The target is a thioredoxin family protein from an unclassified Algoriphagus, possibly a single domain of it: MSTLPKTKVKILHSSCCSIFPPIREQVERVAAGKNIQVEVEELSEMKDTMLYGALRFPSLVIHGKVYSYDEYAEDEKLVALLK

The starting binder is a nanobody, numbered sequentially along its chain: QVQLQESGGGLVQAGGSLRLSCAASGNTSSIKASGWYRQAPGKERELVAGITKNGYTNYADSVKGRFTISRDNAKNTVYLQMNSLKPEDTAVYYCAVGLRYFLEIGDPDNYWGQGTQVTVSS

The predicted pose of the binder on its target:
Amino acid sequence: MSTLPKTKVKILHSSCCSIFPPIREQVERVAAGKNIQVEVEELSEMKDTMLYGALRFPSLVIHGKVYSYDEYAEDEKLVALLK
Amino acid sequence: QVQLQESGGGLVQAGGSLRLSCAASGNTSSIKASGWYRQAPGKERELVAGITKNGYTNYADSVKGRFTISRDNAKNTVYLQMNSLKPEDTAVYYCAVGLRYFLEIGDPDNYWGQGTQVTVSS
Repeated sequence: MSTLPKTKVKILHSSCCSIFPPIREQVERVAAGKNIQVEVEELSEMKDTMLYGALRFPSLVIHGKVYSYDEYAEDEKLVALLK
Repeated sequence: QVQLQESGGGLVQAGGSLRLSCAASGNTSSIKASGWYRQAPGKERELVAGITKNGYTNYADSVKGRFTISRDNAKNTVYLQMNSLKPEDTAVYYCAVGLRYFLEIGDPDNYWGQGTQVTVSS
């Protein structure tokens, strides 16, 4: 039997307000559908987002790599990043 | 580029209904997110409802259960059905579209309509 650690997901936003869509809900839903445990954190302050070197927003940080949400917005692509 | 034509605003009594339309033309195949914002006098423009190309929808808490956003891909048109209208819904409503899967005020990849007035009288 394997006990997998939680997949840590950081969602990087360019600002705190009036941003659509709510990516956390999507991440949690697709993870649950594959029995993947996730820990989701949303960051919008420049000091935090600069730490990860994100060039476009929204972005995802998963397994230490930065991904543009725009490229992985479809459920199947997003869940592949979580594995 | 994308051009937007809004319609459907007007004067309505409290409890009434309106349906806003936002027809898009130009490079419409690049649109990945659409939504409605509103701005009441003296207030900041706020998100009312949004819908993504993949069908995800979201609503401001103040309109949830009363407003419905939808999209007709054949007509490149986004609708906002507004039911049970209240005087506090009075605002200029702006259609917005984005070439990425998000909408954000001030983003150069977002396009905006001219606005349509909705006035709800008691």

All structures and effects on binding described here come from computation, so they are reasoned estimates and not measurements.

In trial 1, K32->D in CDR1 and N58->R in CDR2 together weaken predicted binding. The first substitution reverses a charge on the binder, and the second replaces a small amide with a long, positive side chain. Neither the starting design nor the variant settles into a reliable position on the target, so contacts cannot explain the decline. The starting design remains the reference, the design against which the next variant is judged.

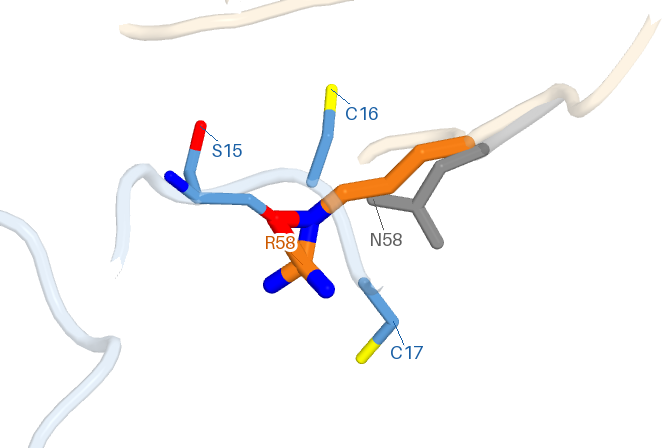
Binder substitution N58->R near target S15, C16 and C17, with the old binder laid onto the new pose, the old side chain in gray, the new one in orange and target residues in blue. Here and below, any dashes link polar atoms that lie close in one sampled model; some don't hold up in repeat predictions, and the text doesn't count them.

In trial 2, the variant with T57->F in CDR2 and F102->S in CDR3 is expected to bind more strongly than the reference. The binder now takes up a defined position, with its S102 resting against target P58 and its new F57 just grazing target F20. A small serine may let CDR3 approach a surface that a phenyl ring would hold it away from, although this trial alone cannot divide the credit. Both substitutions are carried into the new reference.

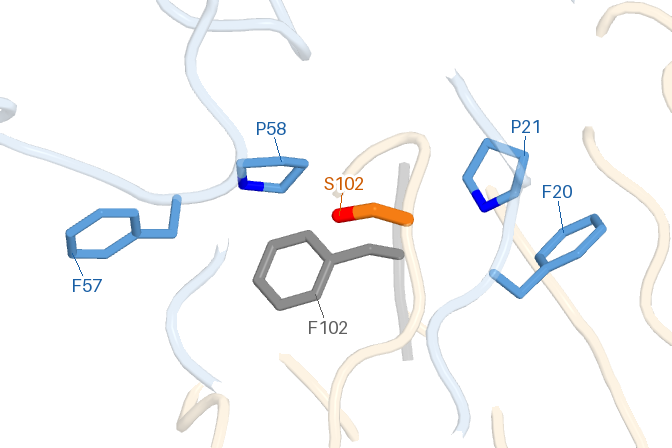
Binder substitution F102->S, with target F20, P21, F57 and P58.

In trial 3, with R100->L introduced in CDR3, the predicted affinity falls. Binder R100 lies against target R56 and D70 and forms a hydrogen bond to the backbone of target F57. Its positive charge is close to that of R56, which might seem a reason to remove it, yet with leucine the binder can no longer be placed with confidence. Arginine's reach and hydrogen bonding, along with the nearby negative charge of D70, probably outweigh the repulsion. R100 stays.

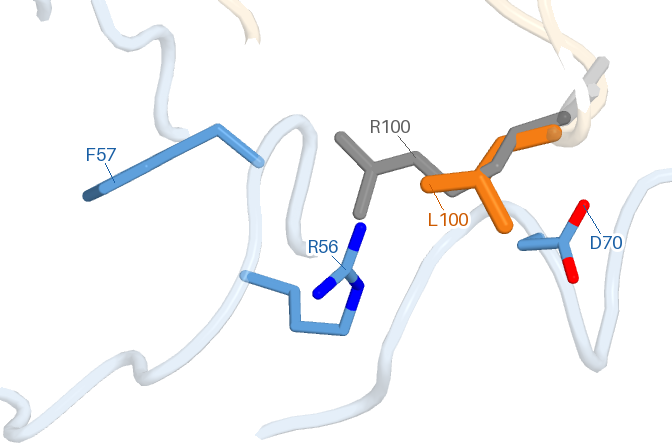
Binder substitution R100->L, with target R56, F57 and D70.

In trial 4, the CDR3 substitution S102->E compromises predicted affinity. Serine fits against target P58, whereas the glutamate variant has no dependable binding position. Glutamate is longer and charged, and it would plausibly be costly to bury beside a nonpolar proline ring. The reference keeps serine.

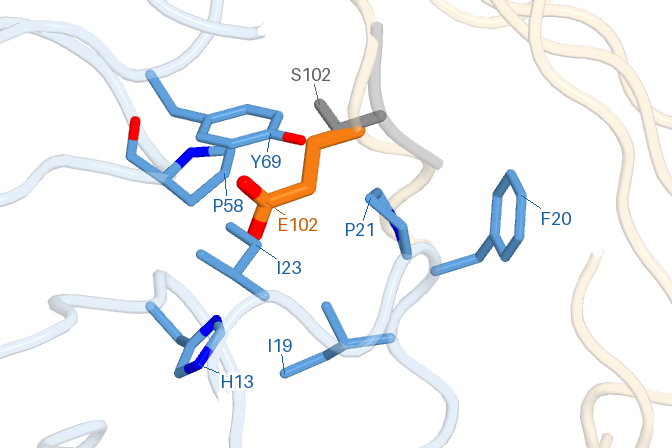
Binder substitution S102->E, with the variant laid onto the earlier design's pose among target H13, I19, F20, P21, I23, P58 and Y69.

Trial 5 combines G50->V in CDR2 with L103->R in CDR3, and the variant is predicted to bind far worse. In the reference, binder G50 lightly touches target F20, while binder L103 lies against that residue and shares a backbone-to-backbone hydrogen bond with it. The variant's placement becomes uncertain. Valine may crowd the aromatic ring, and arginine puts a charge where leucine offers a hydrophobic partner. Either could be responsible, and neither is kept.

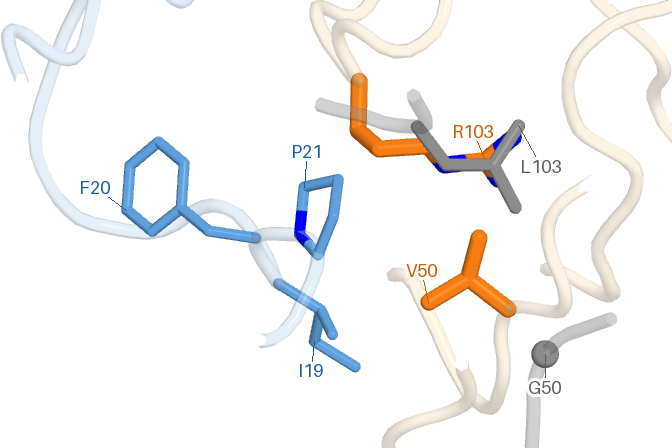
Binder substitutions L103->R and G50->V, with target I19, F20 and P21.

In trial 6, with S102->F, the modelled binder holds the target less firmly. The serine contact with target P58 gives way to an uncertain pose. This substitution undoes half of trial 2 while leaving binder F57 in place, so it shows that serine contributes to that earlier gain. Since both a charged and an aromatic replacement do worse, limited space is the simplest explanation. S102 is retained.

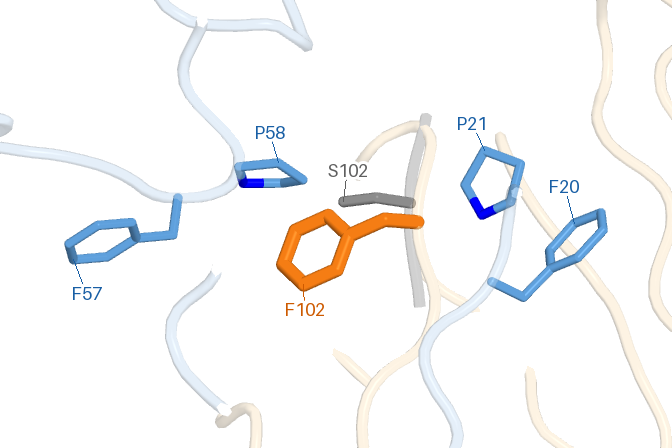
Binder substitution S102->F, with target F20, P21, F57 and P58.

In trial 7, N110->T in CDR3 greatly improves predicted binding. Neither asparagine nor threonine makes a lasting contact with the target here, and the changes appear elsewhere. In CDR2, binder N54 gains a hydrogen bond to the backbone of target A73, while binder Y56 settles against target Q26 and hydrogen-bonds to target D75. Meanwhile, the binder's framework residues Y37 and R45 lose their contacts with target S18.

Threonine, which branches close to the backbone, may alter how CDR3 sits and thus how the whole binder leans on the target, but the contacts do not establish a mechanism. The T110 variant becomes the reference.

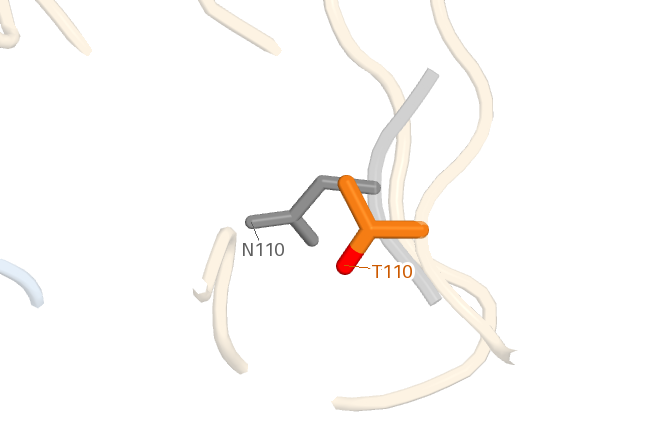
Binder substitution N110->T, with no target residue close enough to be drawn.

In trial 8, the D107->E variant is expected to show much weaker binding than the reference. Aspartate at this CDR3 position forms a salt bridge with target R56. Glutamate has the same charge and just one more methylene group, but it loses the bridge and lies against target F57 instead. Binder N58 also loses its hydrogen bond to the backbone of target I19, and the contacts of binder Y37 and R45 with target S18 return, suggesting a partial slide toward the earlier arrangement. The position of the charge appears to matter as well as its sign, and D107 stays.

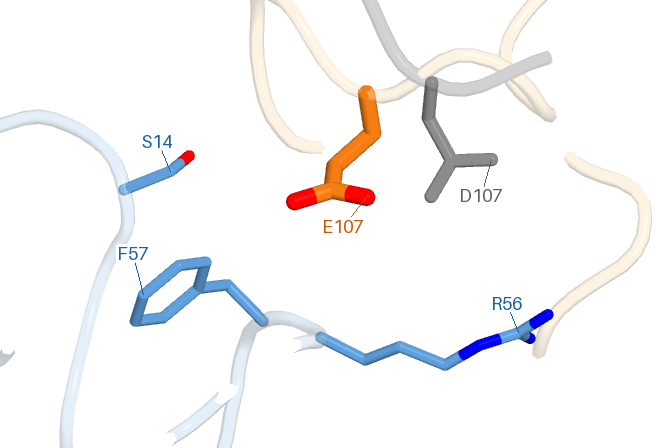
Binder substitution D107->E, with target S14, R56 and F57.

In trial 9, with T52->G introduced in CDR2, the predicted affinity rises. Threonine presses against target F20, whereas glycine only brushes it, and binder N54 gains a hydrogen bond to target Y69. Removing the side chain may give the ring room and let the loop settle closer, so that less contact at one position permits a better fit nearby. G52 joins the reference.

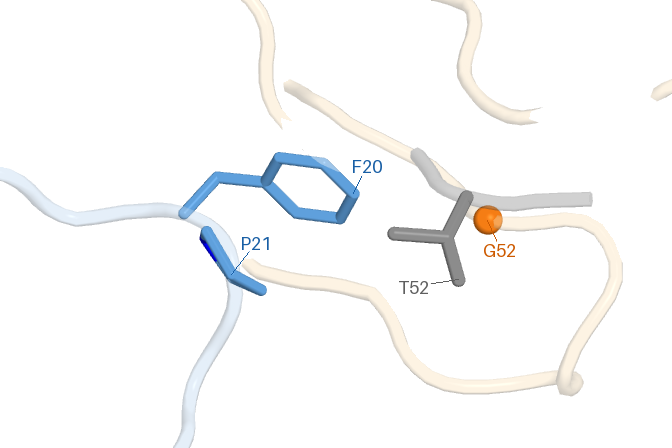
Binder substitution T52->G, with target F20 and P21.

In trial 10, the CDR2 substitution Y56->G lowers predicted affinity. The tyrosine lies across target P22, Q26 and D75 and makes a hydrogen bond to D75. Glycine leaves only faint contact with target F20 and P22. Unlike the threonine removed in trial 9, this side chain seems to fill its space usefully, with a broad ring for packing and a hydroxyl suited to an acidic partner. Y56 is kept.

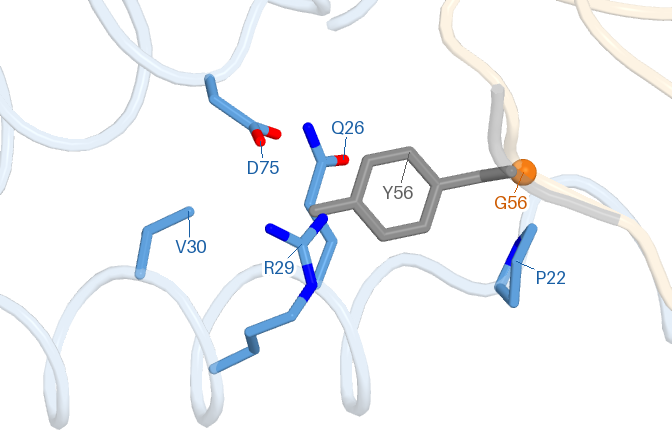
Binder substitution Y56->G, with target P22, Q26, R29, V30 and D75.

Trial 11 tests K32->R in CDR1, and the variant is predicted to bind about as well as the reference. Lysine forms a salt bridge with target D70, while arginine keeps the positive charge but finds no consistent partner on the target. This bridge therefore appears to contribute little, in contrast to the one in trial 8. With nothing gained, K32 remains.

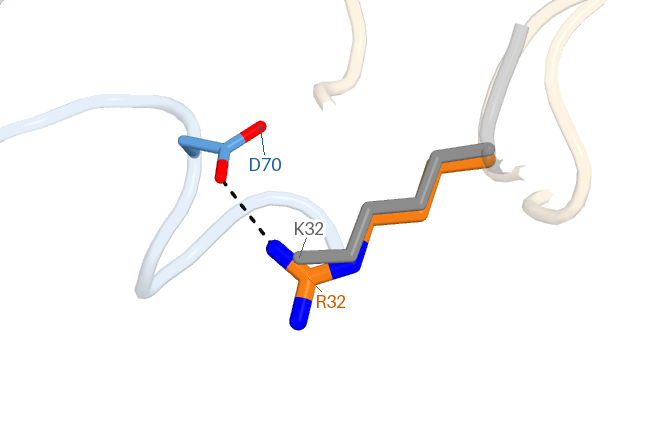
Binder substitution K32->R, with target D70.

In trial 12, with E104->D in CDR3, the modelled binder holds the target about as firmly as before. Both acidic side chains merely skim target S14 and S18. Shortening the side chain presumably matters little because it has no close interaction to lose. The reference is unchanged.

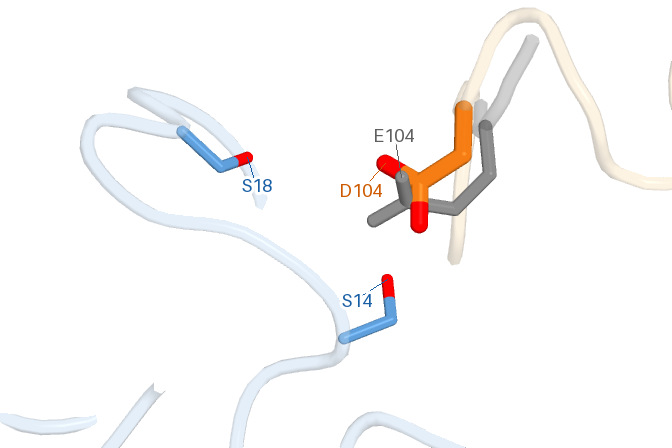
Binder substitution E104->D, with target S14 and S18.

In trial 13, Y101->I in CDR3 sharply weakens predicted binding. Tyrosine lies against target Y69, D70 and A73, with a hydrogen bond from its backbone to D70 and another to target E74. Isoleucine preserves the contacts with Y69 and D70, including the backbone bond, but reaches neither A73 nor E74. The losses spread to CDR2, where binder N54 gives up its hydrogen bonds to target Y69 and A73, and binder Y56 no longer packs against target D75. The long, polar-tipped tyrosine seems to steady this whole side of the interface, and it stays.

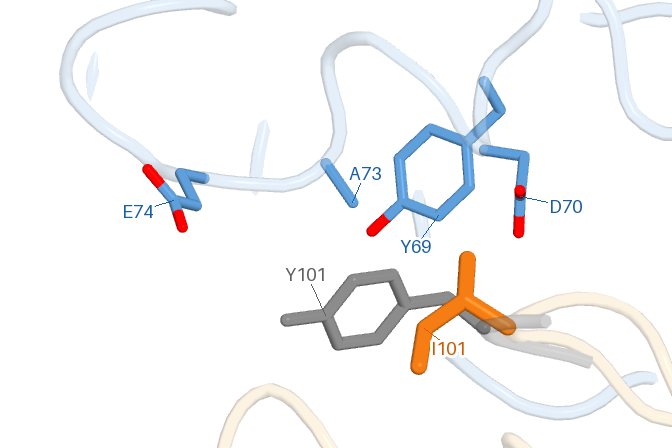
Binder substitution Y101->I, with target Y69, D70, A73 and E74.

In trial 14, the variant with Y101->F and S102->G is expected to bind much more weakly than the reference. Phenylalanine keeps the packing against target Y69, D70 and A73 and the backbone bond to D70, but it has no hydroxyl and loses the bond to target E74. Glycine, like serine in the current reference, only grazes target F20, P21 and P58. Binder N54 again loses its hydrogen bonds, and binder Y56 loses its packing against target P22. New hydrogen bonds from binder Y56 to target Q26 and from binder E104 to target H13, and new packing of binder N58 against target F20, do not compensate.

Both replacements of Y101 lose the E74 bond, which points to the hydroxyl, but the added flexibility of glycine could also contribute here. Neither substitution is carried forward.

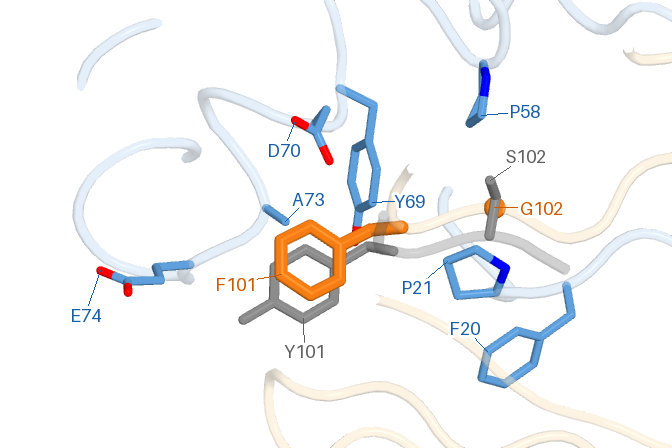
Binder substitutions Y101->F and S102->G, with target F20, P21, P58, Y69, D70, A73 and E74.

In trial 15, with G52->I introduced in CDR2, the predicted affinity drops steeply. Isoleucine lies against target F20 and P21, where glycine only touches F20 lightly. A hydrophobic side chain looks well matched to these neighbors, but glycine outperforms both threonine and isoleucine. The likely reason is that a branched side chain wedges the surfaces apart or strains the loop. G52 remains.

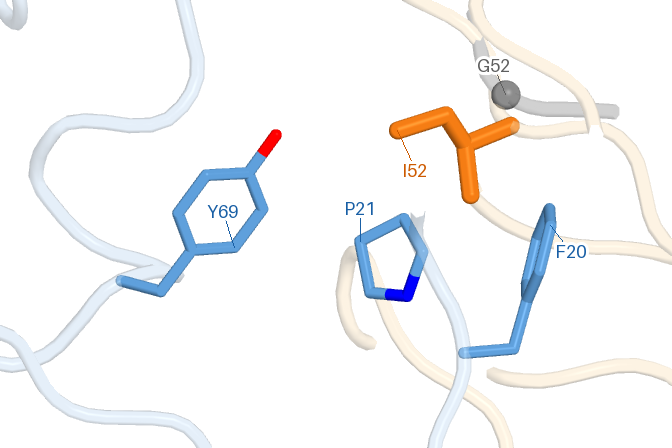
Binder substitution G52->I, with target F20, P21 and Y69.

In trial 16, the CDR2 substitution N58->G leaves predicted affinity about the same. Asparagine makes a hydrogen bond to the backbone of target I19, while glycine has only slight contact with target I19 and F20. That bond appears dispensable, so its loss is unlikely by itself to explain the decline in trial 8. The reference keeps N58.

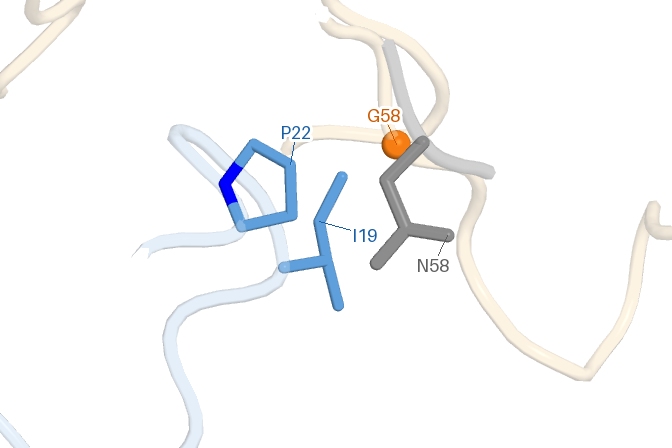
Binder substitution N58->G, with target I19 and P22.

The best design overall is the one reached in trial 9, carrying T52->G, T57->F, F102->S and N110->T. It has a confidently modelled interface and is predicted to bind far better than the starting design.

Its sequence is: QVQLQESGGGLVQAGGSLRLSCAASGNTSSIKASGWYRQAPGKERELVAGIGKNGYFNYADSVKGRFTISRDNAKNTVYLQMNSLKPEDTAVYYCAVGLRYSLEIGDPDTYWGQGTQVTVSS

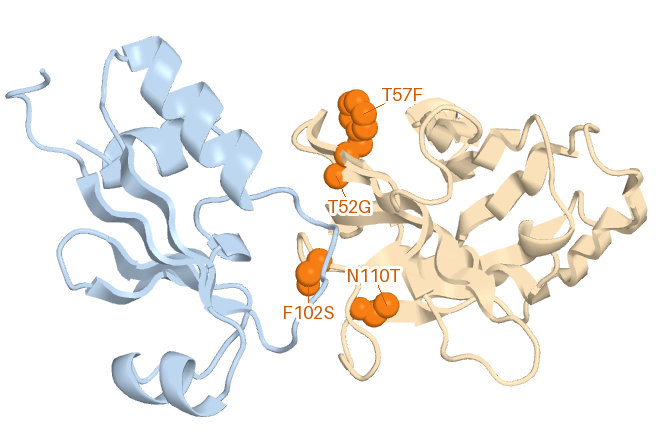
The whole final complex, with the target in pale blue, the binder in pale orange and the side chains that differ from the start as orange spheres.

Against this target, the predictions favor a binder that surrounds the loop at target F20 without crowding it. Binder A33, L47 and L103 supply nonpolar contact with that ring, while glycine at binder position 52 and serine at 102 appear to leave the room it and its neighbors need. Branched side chains at 52 and large ones at 102 are best avoided, as is the combination of valine at 50 and arginine at 103.

On the more polar surface, the predictions favor tyrosines that both pack and form hydrogen bonds: binder Y101 spanning target Y69, D70, A73 and E74, and binder Y56 spanning target P22, Q26 and D75. Binder N54 adds hydrogen bonds to target Y69 and A73, although it is never varied itself. Near target R56, arginine is preferred to leucine at binder position 100 despite the like charge, and aspartate is strongly preferred to glutamate at 107. Threonine is favored at binder position 110, apparently through an indirect effect. Binder positions 32, 58 and 104 tolerate the single substitutions tried, so the predictions put the priority on keeping the tyrosines, the placement of charge near target R56 and the space around target F20.